# Side-chain replacements in a minibinder against a nucleotidyltransferase domain

This site on a nucleotidyltransferase domain-containing protein from the Terrabacteria group posed a mixed chemical problem. Exposed leucines and isoleucines lay among basic side chains and backbone groups, so the 80-residue minibinder had to cover nonpolar surface while satisfying its polar neighbours. All structures and outcomes below came from computational prediction and scoring of the interface, not from measurement.

Target sequence: MRHPSPEEARTGPAPDSPAQCAVRALQRTFGQRLWAVVLYGSRARGDSHDESDWDLLVLVEDLPAGTLSRHIEIKRALPPSCRALVSILAKTPAELDTGLPSFMLDVALDGIILYDPSGYAAERLESLRRVIHRAGLRRERTEAGDLWSWDRDRGPIWHLDLEHR

Starting binder: MSDEEKIKAVDEQLKIFPKEELDFFLFKALNKLQPNSILVVKFEGRTLTVIVKDPEGKELQKKELKAPSILKPETYTMIV

Predicted structure:
């Protein structure tokens, strides 16, 4: 079985990949509103297979508040060549500032930043990695997905208050 | 009702779902959208059903999410 080296995981996807296709299309559509694109999931970890989705966290300013409206706007920005191959989770920067879903802990560990001109995503992910380390959080990978728990007797977590870290 | 109005109506009904669960659900349910896909969103009982079809009506994907309470029964069909 082939395991990607740490360098392959950190160098990011090839220029002709669905992920880079999405980055170019999102830059064209959103311009300055696009704050970041971060690859995560099995493609970022290097344990993907040919049928695996390209999972992207996309930070865009001024997205619709409605969840369906937001997903449609983002998907419409993608050309047909990569639209069906990427899975996009779109958030505003403000939403990341006020609290984060537990999946963002996975992004902090696995994420490969593909677009981040201001350094915002790099700083936020580094902040989360510090929280993970200091709080003693750990991830157990299961067939049903990842479980996050305290290293000690605190049970599963769903949110962290990042304002104190 | 225009498709834009349908999208807004769907978003109003979706407010009862926990936000992280809903985001993850739609993240997966909509990944097969094509240009001019037919999107069907059905609310019935405690089941939200999302069906993505190609422009000719062939079903590409169907996903369901269990709601925390009884849903207002509606079916929305739109081109996206």
């Amino acid at each position: 079985m082939r395991h990607p080296s740490p360098e392959e995981a950190r160098t990011g996807p090839a220029p002709d990949s669905p992920a880079q296709c999405a980055v170019r299309a999102l830059q064209r559509t959103f311009g300055q509103r696009l704050w970041a694109v971060v690859l995560y999931g099995s493609r970022a970890r290097g344990d993907s297979h040919d049928e695996s989705d390209w999972d992207l966290l996309v930070l865009v300013e001024d997205l619709p508040a409605g969840t369906l409206s937001r997903h449609i706007e983002i998907k419409r920005a993608l050309p047909p060549s990569c639209r069906a191959l990427v899975s996009i989770l779109a958030k505003t920067p403000a939403e990341l500032d006020t609290g984060l879903p537990s999946f963002m802990l996975d992004v902090a560990l696995d994420g490969i930043i593909l677009y981040d001109p201001s350094g915002y995503a790099a700083e936020r992910l580094e902040s989360l990695r510090r929280v993970i380390h200091r709080a003693g959080l750990r991830r157990e990978r299961t067939e049903a997905g990842d479980l996050w728990s305290w290293d000690r007797d605190r049970g599963p977590i769903w949110h962290l208050d990042l304002e104190h870290r | 009702m225009s498709d834009e109005e349908k999208i807004k109506a769907v978003d109003e009904q979706l407010k009862i779902f926990p936000k992280e669960e809903l985001d993850f659900f739609l993240f997966k349910a909509l990944n097969k959208l094509q240009p001019n896909s037919i999107l069907v969103v059905k609310f019935e009982g405690r089941t939200l059903t999302v069906i993505v079809k190609d422009p000719e009506g062939k079903e590409l994907q169907k996903k369901e999410l269990k709601a925390p309470s009884i849903l207002k029964p509606e079916t929305y069909t739109m081109i996206v």

Each mutant was made from, and compared with, the best design so far, called the baseline. All replacements were in the binder.

## F27Q and R46T

Phe27, in the binder's second helix, packed against target Asp55 and the Ser87–Leu89 strand; loop residue Arg46 made no lasting contact. Introducing both replacements was predicted to raise binding, and this mutant became the baseline. Gln27 kept the strand packing and hydrogen-bonded to target Tyr40 and Ser87. Binder Phe24 gained packing, and Lys28 a salt bridge to target Asp55. Since Thr46 stayed off the interface, position 27 was the likelier cause.

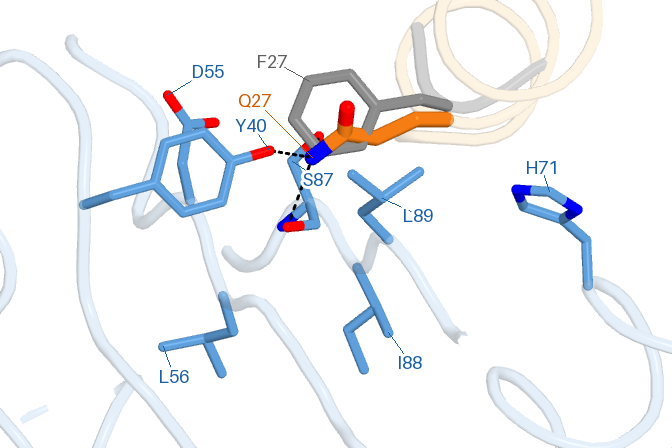
F27Q beside target Tyr40, Asp55 and Ser87–Leu89, with the old side chain gray, the new one orange and target residues blue. Only one of the repeated predictions is pictured each time, with dashes for its possible hydrogen bonds; the description keeps to bonds found in a majority of the models.

## N31A

Binder loop residue Asn31 hydrogen-bonded to target Asp53 and Ser87. In models of the complex, N31A bound more favorably and was carried forward. Ala31 packed on target Ser87, and its backbone hydrogen-bonded to Lys75. The smaller side chain may have let the loop settle closer.

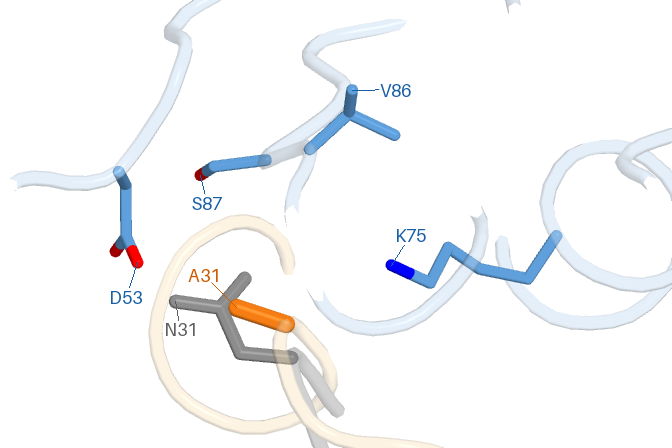
N31A with target Asp53, Lys75 and Ser87.

## D11N and A31S

Asp11, in the binder's first helix, hydrogen-bonded to the target's Thr67–Ser69 backbone and Ser69 side chain, while Ala31 touched Ser87 and Lys75. The double mutant underperformed the baseline in prediction. Asn11 lost the bond to the Ser69 backbone and packing on Leu68; Ser31 lost packing on Ser87. Either change could have been responsible.

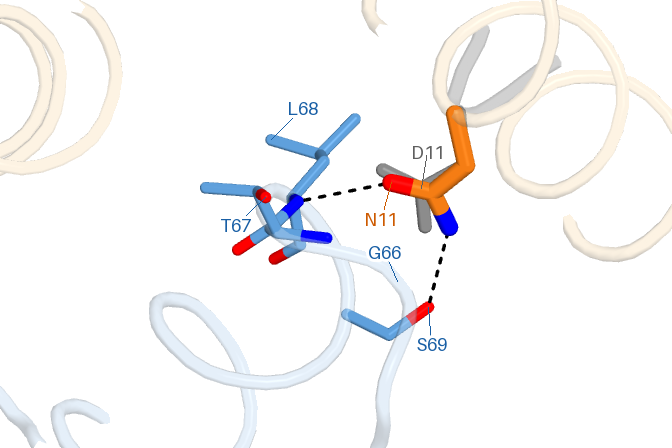
D11N with target Gly66–Ser69.

## L33F

Binder loop residue Leu33 rested on target Lys75. With L33F, the modelled grip loosened. The ring also reached target Arg83, but hydrogen bonds from binder Gln27 to Ser87 and from Ala31 to Lys75 were lost, suggesting that its bulk displaced the loop.

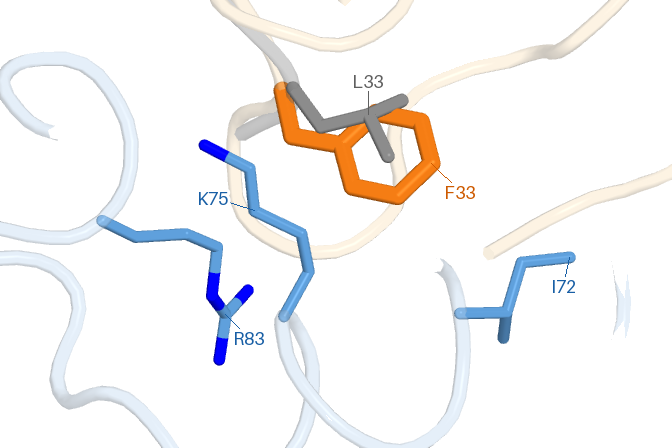
L33F with target Ile72, Lys75 and Arg83.

## L22V

Leu22, in the binder's second helix, packed on target Thr67. L22V appeared to have no effect on predicted binding and was not retained. Valine preserved the contact, so a shorter aliphatic group seemed sufficient.

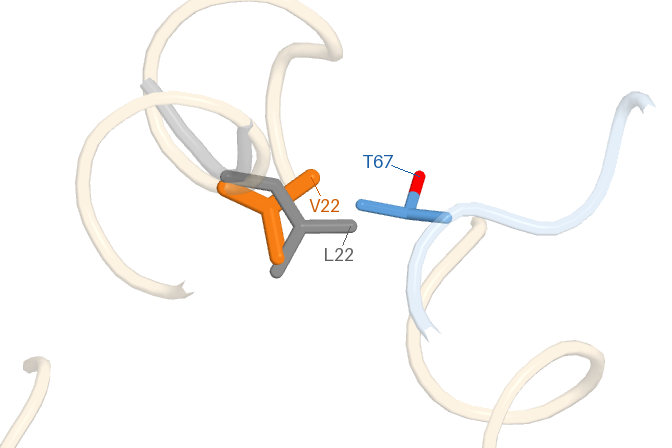
L22V with target Thr67.

## Q27L and P35A

Binder Gln27 hydrogen-bonded to target Tyr40 and Ser87, and loop residue Pro35 packed on target Pro80 and Arg83. Introducing both replacements was predicted to raise binding, making this mutant the baseline. Leu27 gave up those bonds and packed on target His71, Ile88 and Leu89, while Ala35 only grazed Arg83. Binder Asp23 gained a hydrogen bond to target His71, and Leu30 a backbone bond to Lys75, although the Lys28 salt bridge disappeared. The helix may have seated better, but neither replacement could be credited alone.

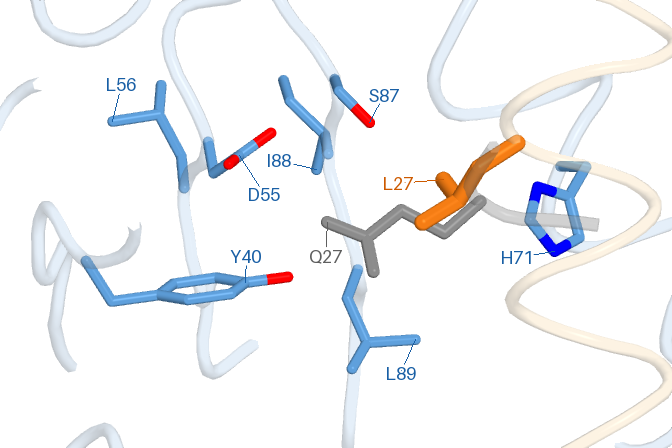
Q27L with target Tyr40, His71 and Ser87–Leu89.

## K19N and L30H

In the binder's second helix, Lys19 brushed target Ala65 and Thr67, while Leu30 contacted His71 and Lys75. The modelled mutant bound far less favorably than the baseline. Asn19 made no stable contact. His30 still packed on His71, but binder residues 30, 31 and 33 all lost hold of Lys75. A polar ring at position 30 may have unsettled this region, though it was not tested alone.

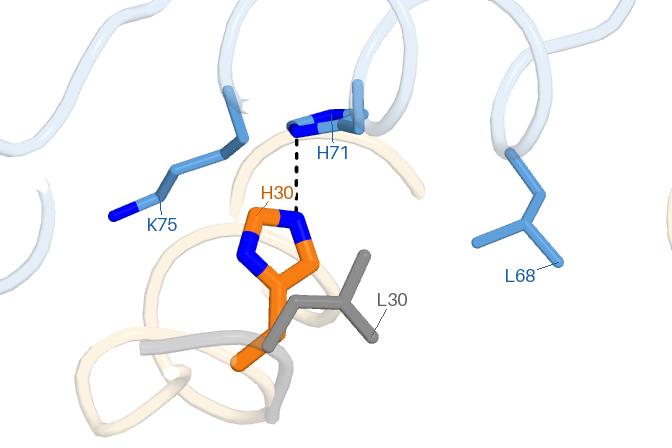
L30H with target Leu68, His71 and Lys75.

## D11E and F24S

Binder Asp11 engaged target Gly66–Ser69, and Phe24, in the second helix, covered Leu89 and Phe103. This pair ranked below the baseline in predicted binding. Glu11 kept the same contacts, but Ser24 made none, and binder Ile7 came off target Leu68, Ser69 and Ile72. Lost nonpolar burial was a plausible cause.

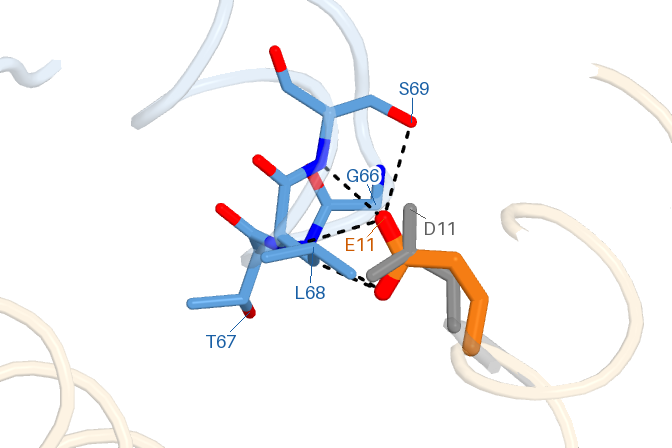
D11E with target Gly66–Ser69.

## L22Y and V80R

Binder Leu22 packed on target Thr67, and the C-terminal Val80 lightly touched Ile72 and Arg76. The predicted grip of the mutant loosened greatly. Tyr22 added a hydrogen bond to Thr67, and Arg80 packed on Ile72 and Arg76, but the bonds from binder Asp23 to His71 and from Leu30 to Lys75 disappeared. Repulsion between the two arginines, the tyrosine's bulk, or both may have outweighed the new contacts.

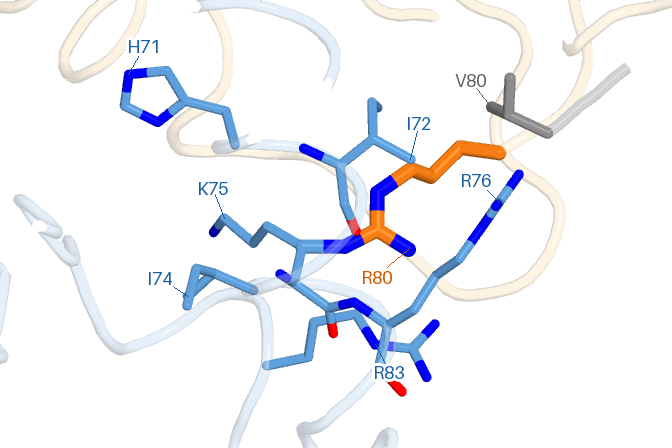
V80R with target Ile72, Lys75 and Arg76.

## A35E

Binder Ala35 made only glancing contact with target Arg83. A35E appeared to leave computed binding unchanged and was not kept. Glu35 remained peripheral and formed no salt bridge despite its complementary charge.

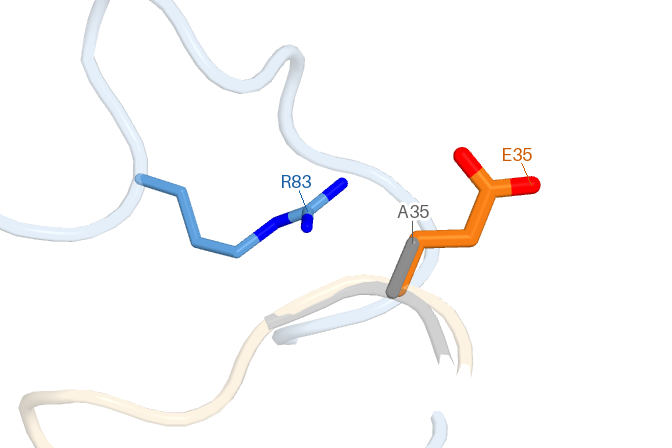
A35E with target Arg83.

## D23Q

Asp23, in the binder's second helix, formed a salt bridge with target Lys91, hydrogen-bonded to His71 and packed on Leu89. Introducing D23Q was predicted to lower binding. Gln23 hydrogen-bonded to Lys91 and the target's Ala90 backbone but lost His71, and binder residues 30, 31 and 33 released Lys75. Although binder Glu20 took over the salt bridge, a short carboxylate at position 23 seemed to seat the helix better.

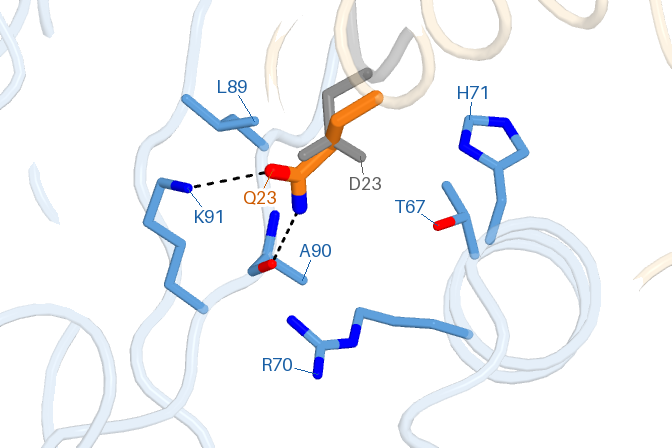
D23Q with target His71 and Leu89–Lys91.

## D11Q and F24Q

Binder Asp11 bonded to the target's Thr67–Ser69 backbone, and Phe24 lay on Leu89 and Phe103. In the models, this mutant bound less favorably. Gln11 missed the Thr67 backbone, Gln24 scarcely reached Leu89, and binder Ile7 again lost its packing. As with D11E and F24S, the costs of lengthening residue 11 and removing the ring could not be separated.

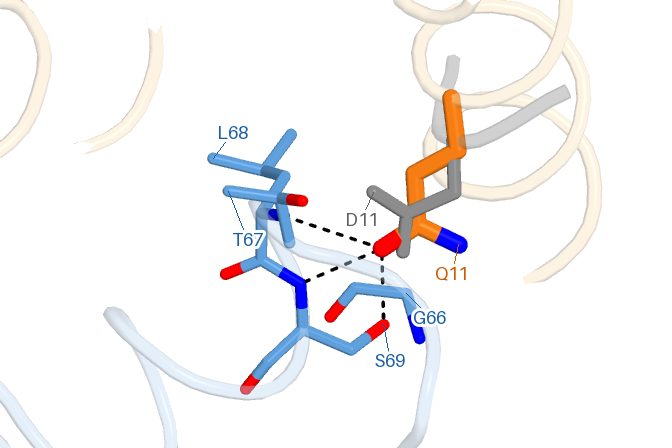
D11Q with target Gly66–Ser69.

## V10F and L27I

Val10, in the binder's first helix, packed on target Leu68, and Leu27 on His71, Ile88 and Leu89. The pair's predicted standing fell below the baseline. Ile27 kept those contacts and added Ser87, whereas Phe10 and binder Leu39 both lost Leu68. The ring was probably too large for that cluster.

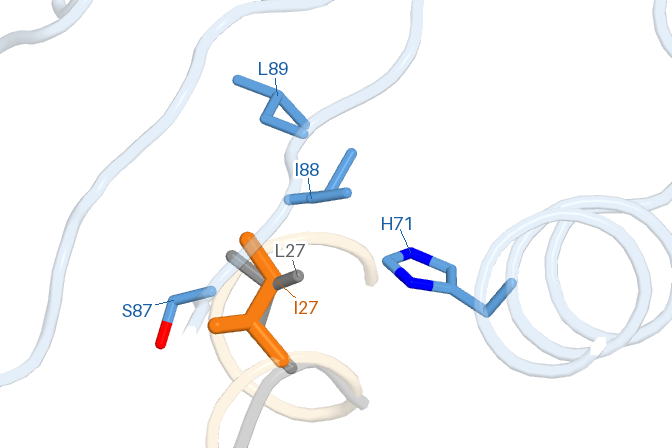
L27I with target His71 and Ser87–Leu89.

## E20N and L27F

Glu20, in the binder's second helix, hydrogen-bonded to target Ser102, while Leu27 bridged His71 and the strand. The mutant's computed grip loosened sharply. Asn20 shifted to target Lys91 and Pro101. Phe27 left His71 for Tyr40 and Asp55, and the bonds from binder Asp23 to His71 and from Leu30 to Lys75 broke, suggesting a displaced helix.

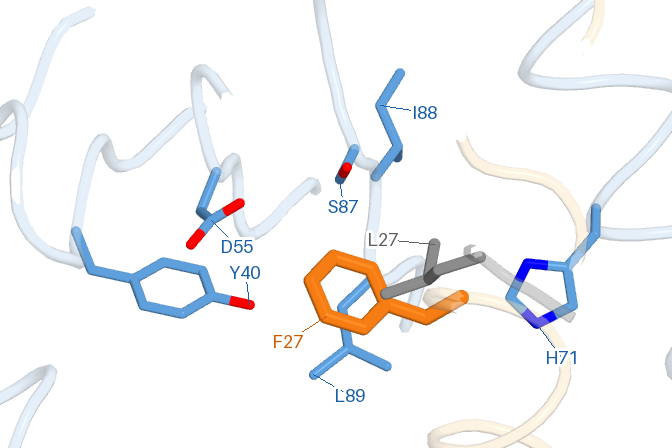
L27F with target Tyr40, Asp55, His71 and Ser87–Leu89.

## L27F

Binder Leu27, lying against target His71, Ile88 and Leu89, was next replaced alone. L27F appeared to impair predicted binding severely. The ring again traded His71 for Asp55, and the same two hydrogen bonds broke. Phenylalanine thus sufficed for a large loss, probably by crowding the helix against the strand.

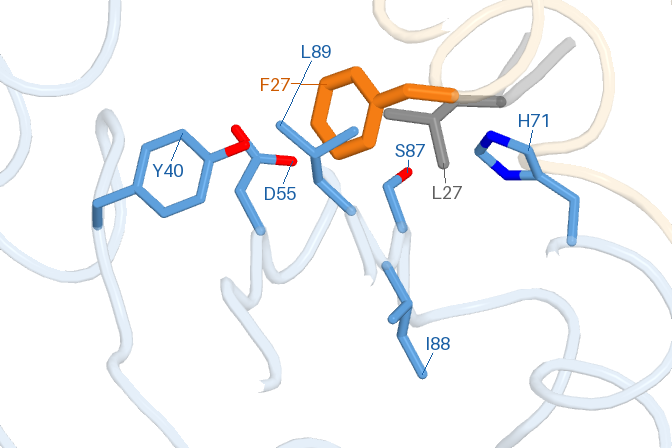
L27F with target Asp55, His71 and Ser87–Leu89.

## L27S

This replacement removed the nonpolar group that binder Leu27 presented to target His71, Ile88 and Leu89. Introducing L27S was predicted to leave binding intact, and the baseline stayed. Ser27 touched Leu89 and made a backbone hydrogen bond to Ser87, though binder Asp23 lost His71 and Phe24 lost Phe103. The contacts did not fully explain this tolerance.

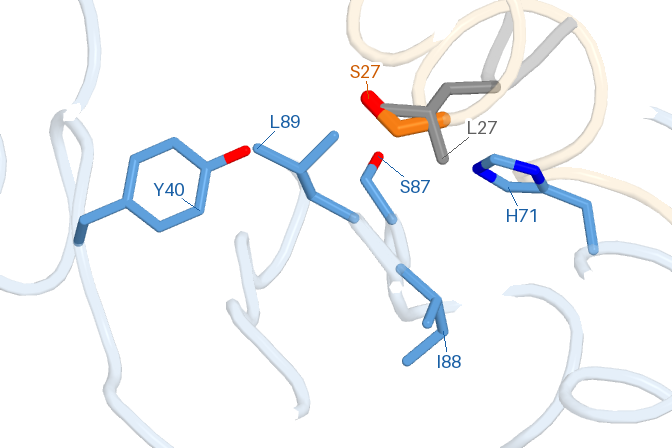
L27S with target His71 and Ser87–Leu89.

## L22I and L27I

Binder Leu22 packed on target Thr67, and Leu27 on His71, Ile88 and Leu89. In the modelled complex, the mutant bound about as favorably as the baseline and was not adopted. Both isoleucines preserved these contacts, which pointed to V10F as the likely liability in its earlier pairing with L27I.

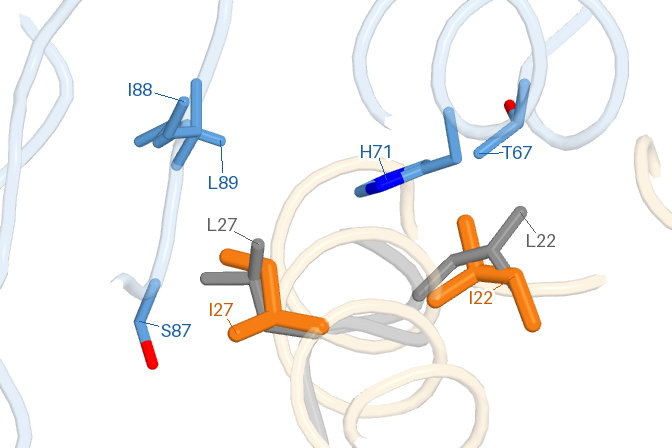
L22I and L27I with target Thr67, His71 and Ser87–Leu89.

## Final design

The best design carried F27L, N31A, P35A and R46T. It was predicted to bind far better than the starting binder, and its interface was modelled with confidence.

Final binder: MSDEEKIKAVDEQLKIFPKEELDFFLLKALAKLQANSILVVKFEGTTLTVIVKDPEGKELQKKELKAPSILKPETYTMIV

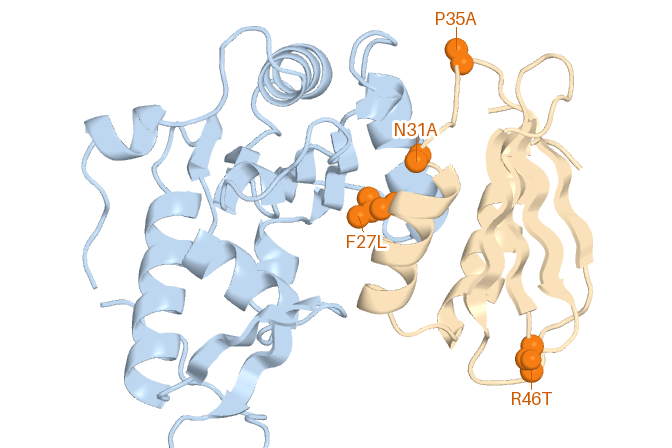
The final complex, with the target pale blue, the binder pale orange and side chains that differ from the start as orange spheres.

## What the predictions favored

Around target Leu68, the predictions favored aliphatic packing from binder Ile7, Val10 and Leu39. Asp11 probably capped the start of the target's helix, and Phe24 covered target Leu89 and Phe103, although both were replaced only in pairs.

Along the binder's second helix, the models preferred aspartate at position 23 for target His71 and Lys91, with Leu26 and Leu30 packed on His71. Position 22 accepted leucine, valine or isoleucine, and position 27 leucine, isoleucine or serine. A small Ala31 and an aliphatic Leu33 suited the loop beside target Lys75, whose hydrogen bonds to the binder backbone were often lost in mutants with weaker predicted binding. Position 35 accepted alanine or glutamate.

The clearest features to avoid were phenylalanine at position 27 or 33 and glutamine at 23. Paired replacements also cautioned against Phe10, Tyr22, His30, polar residues at 24 and added positive charge near target Arg76.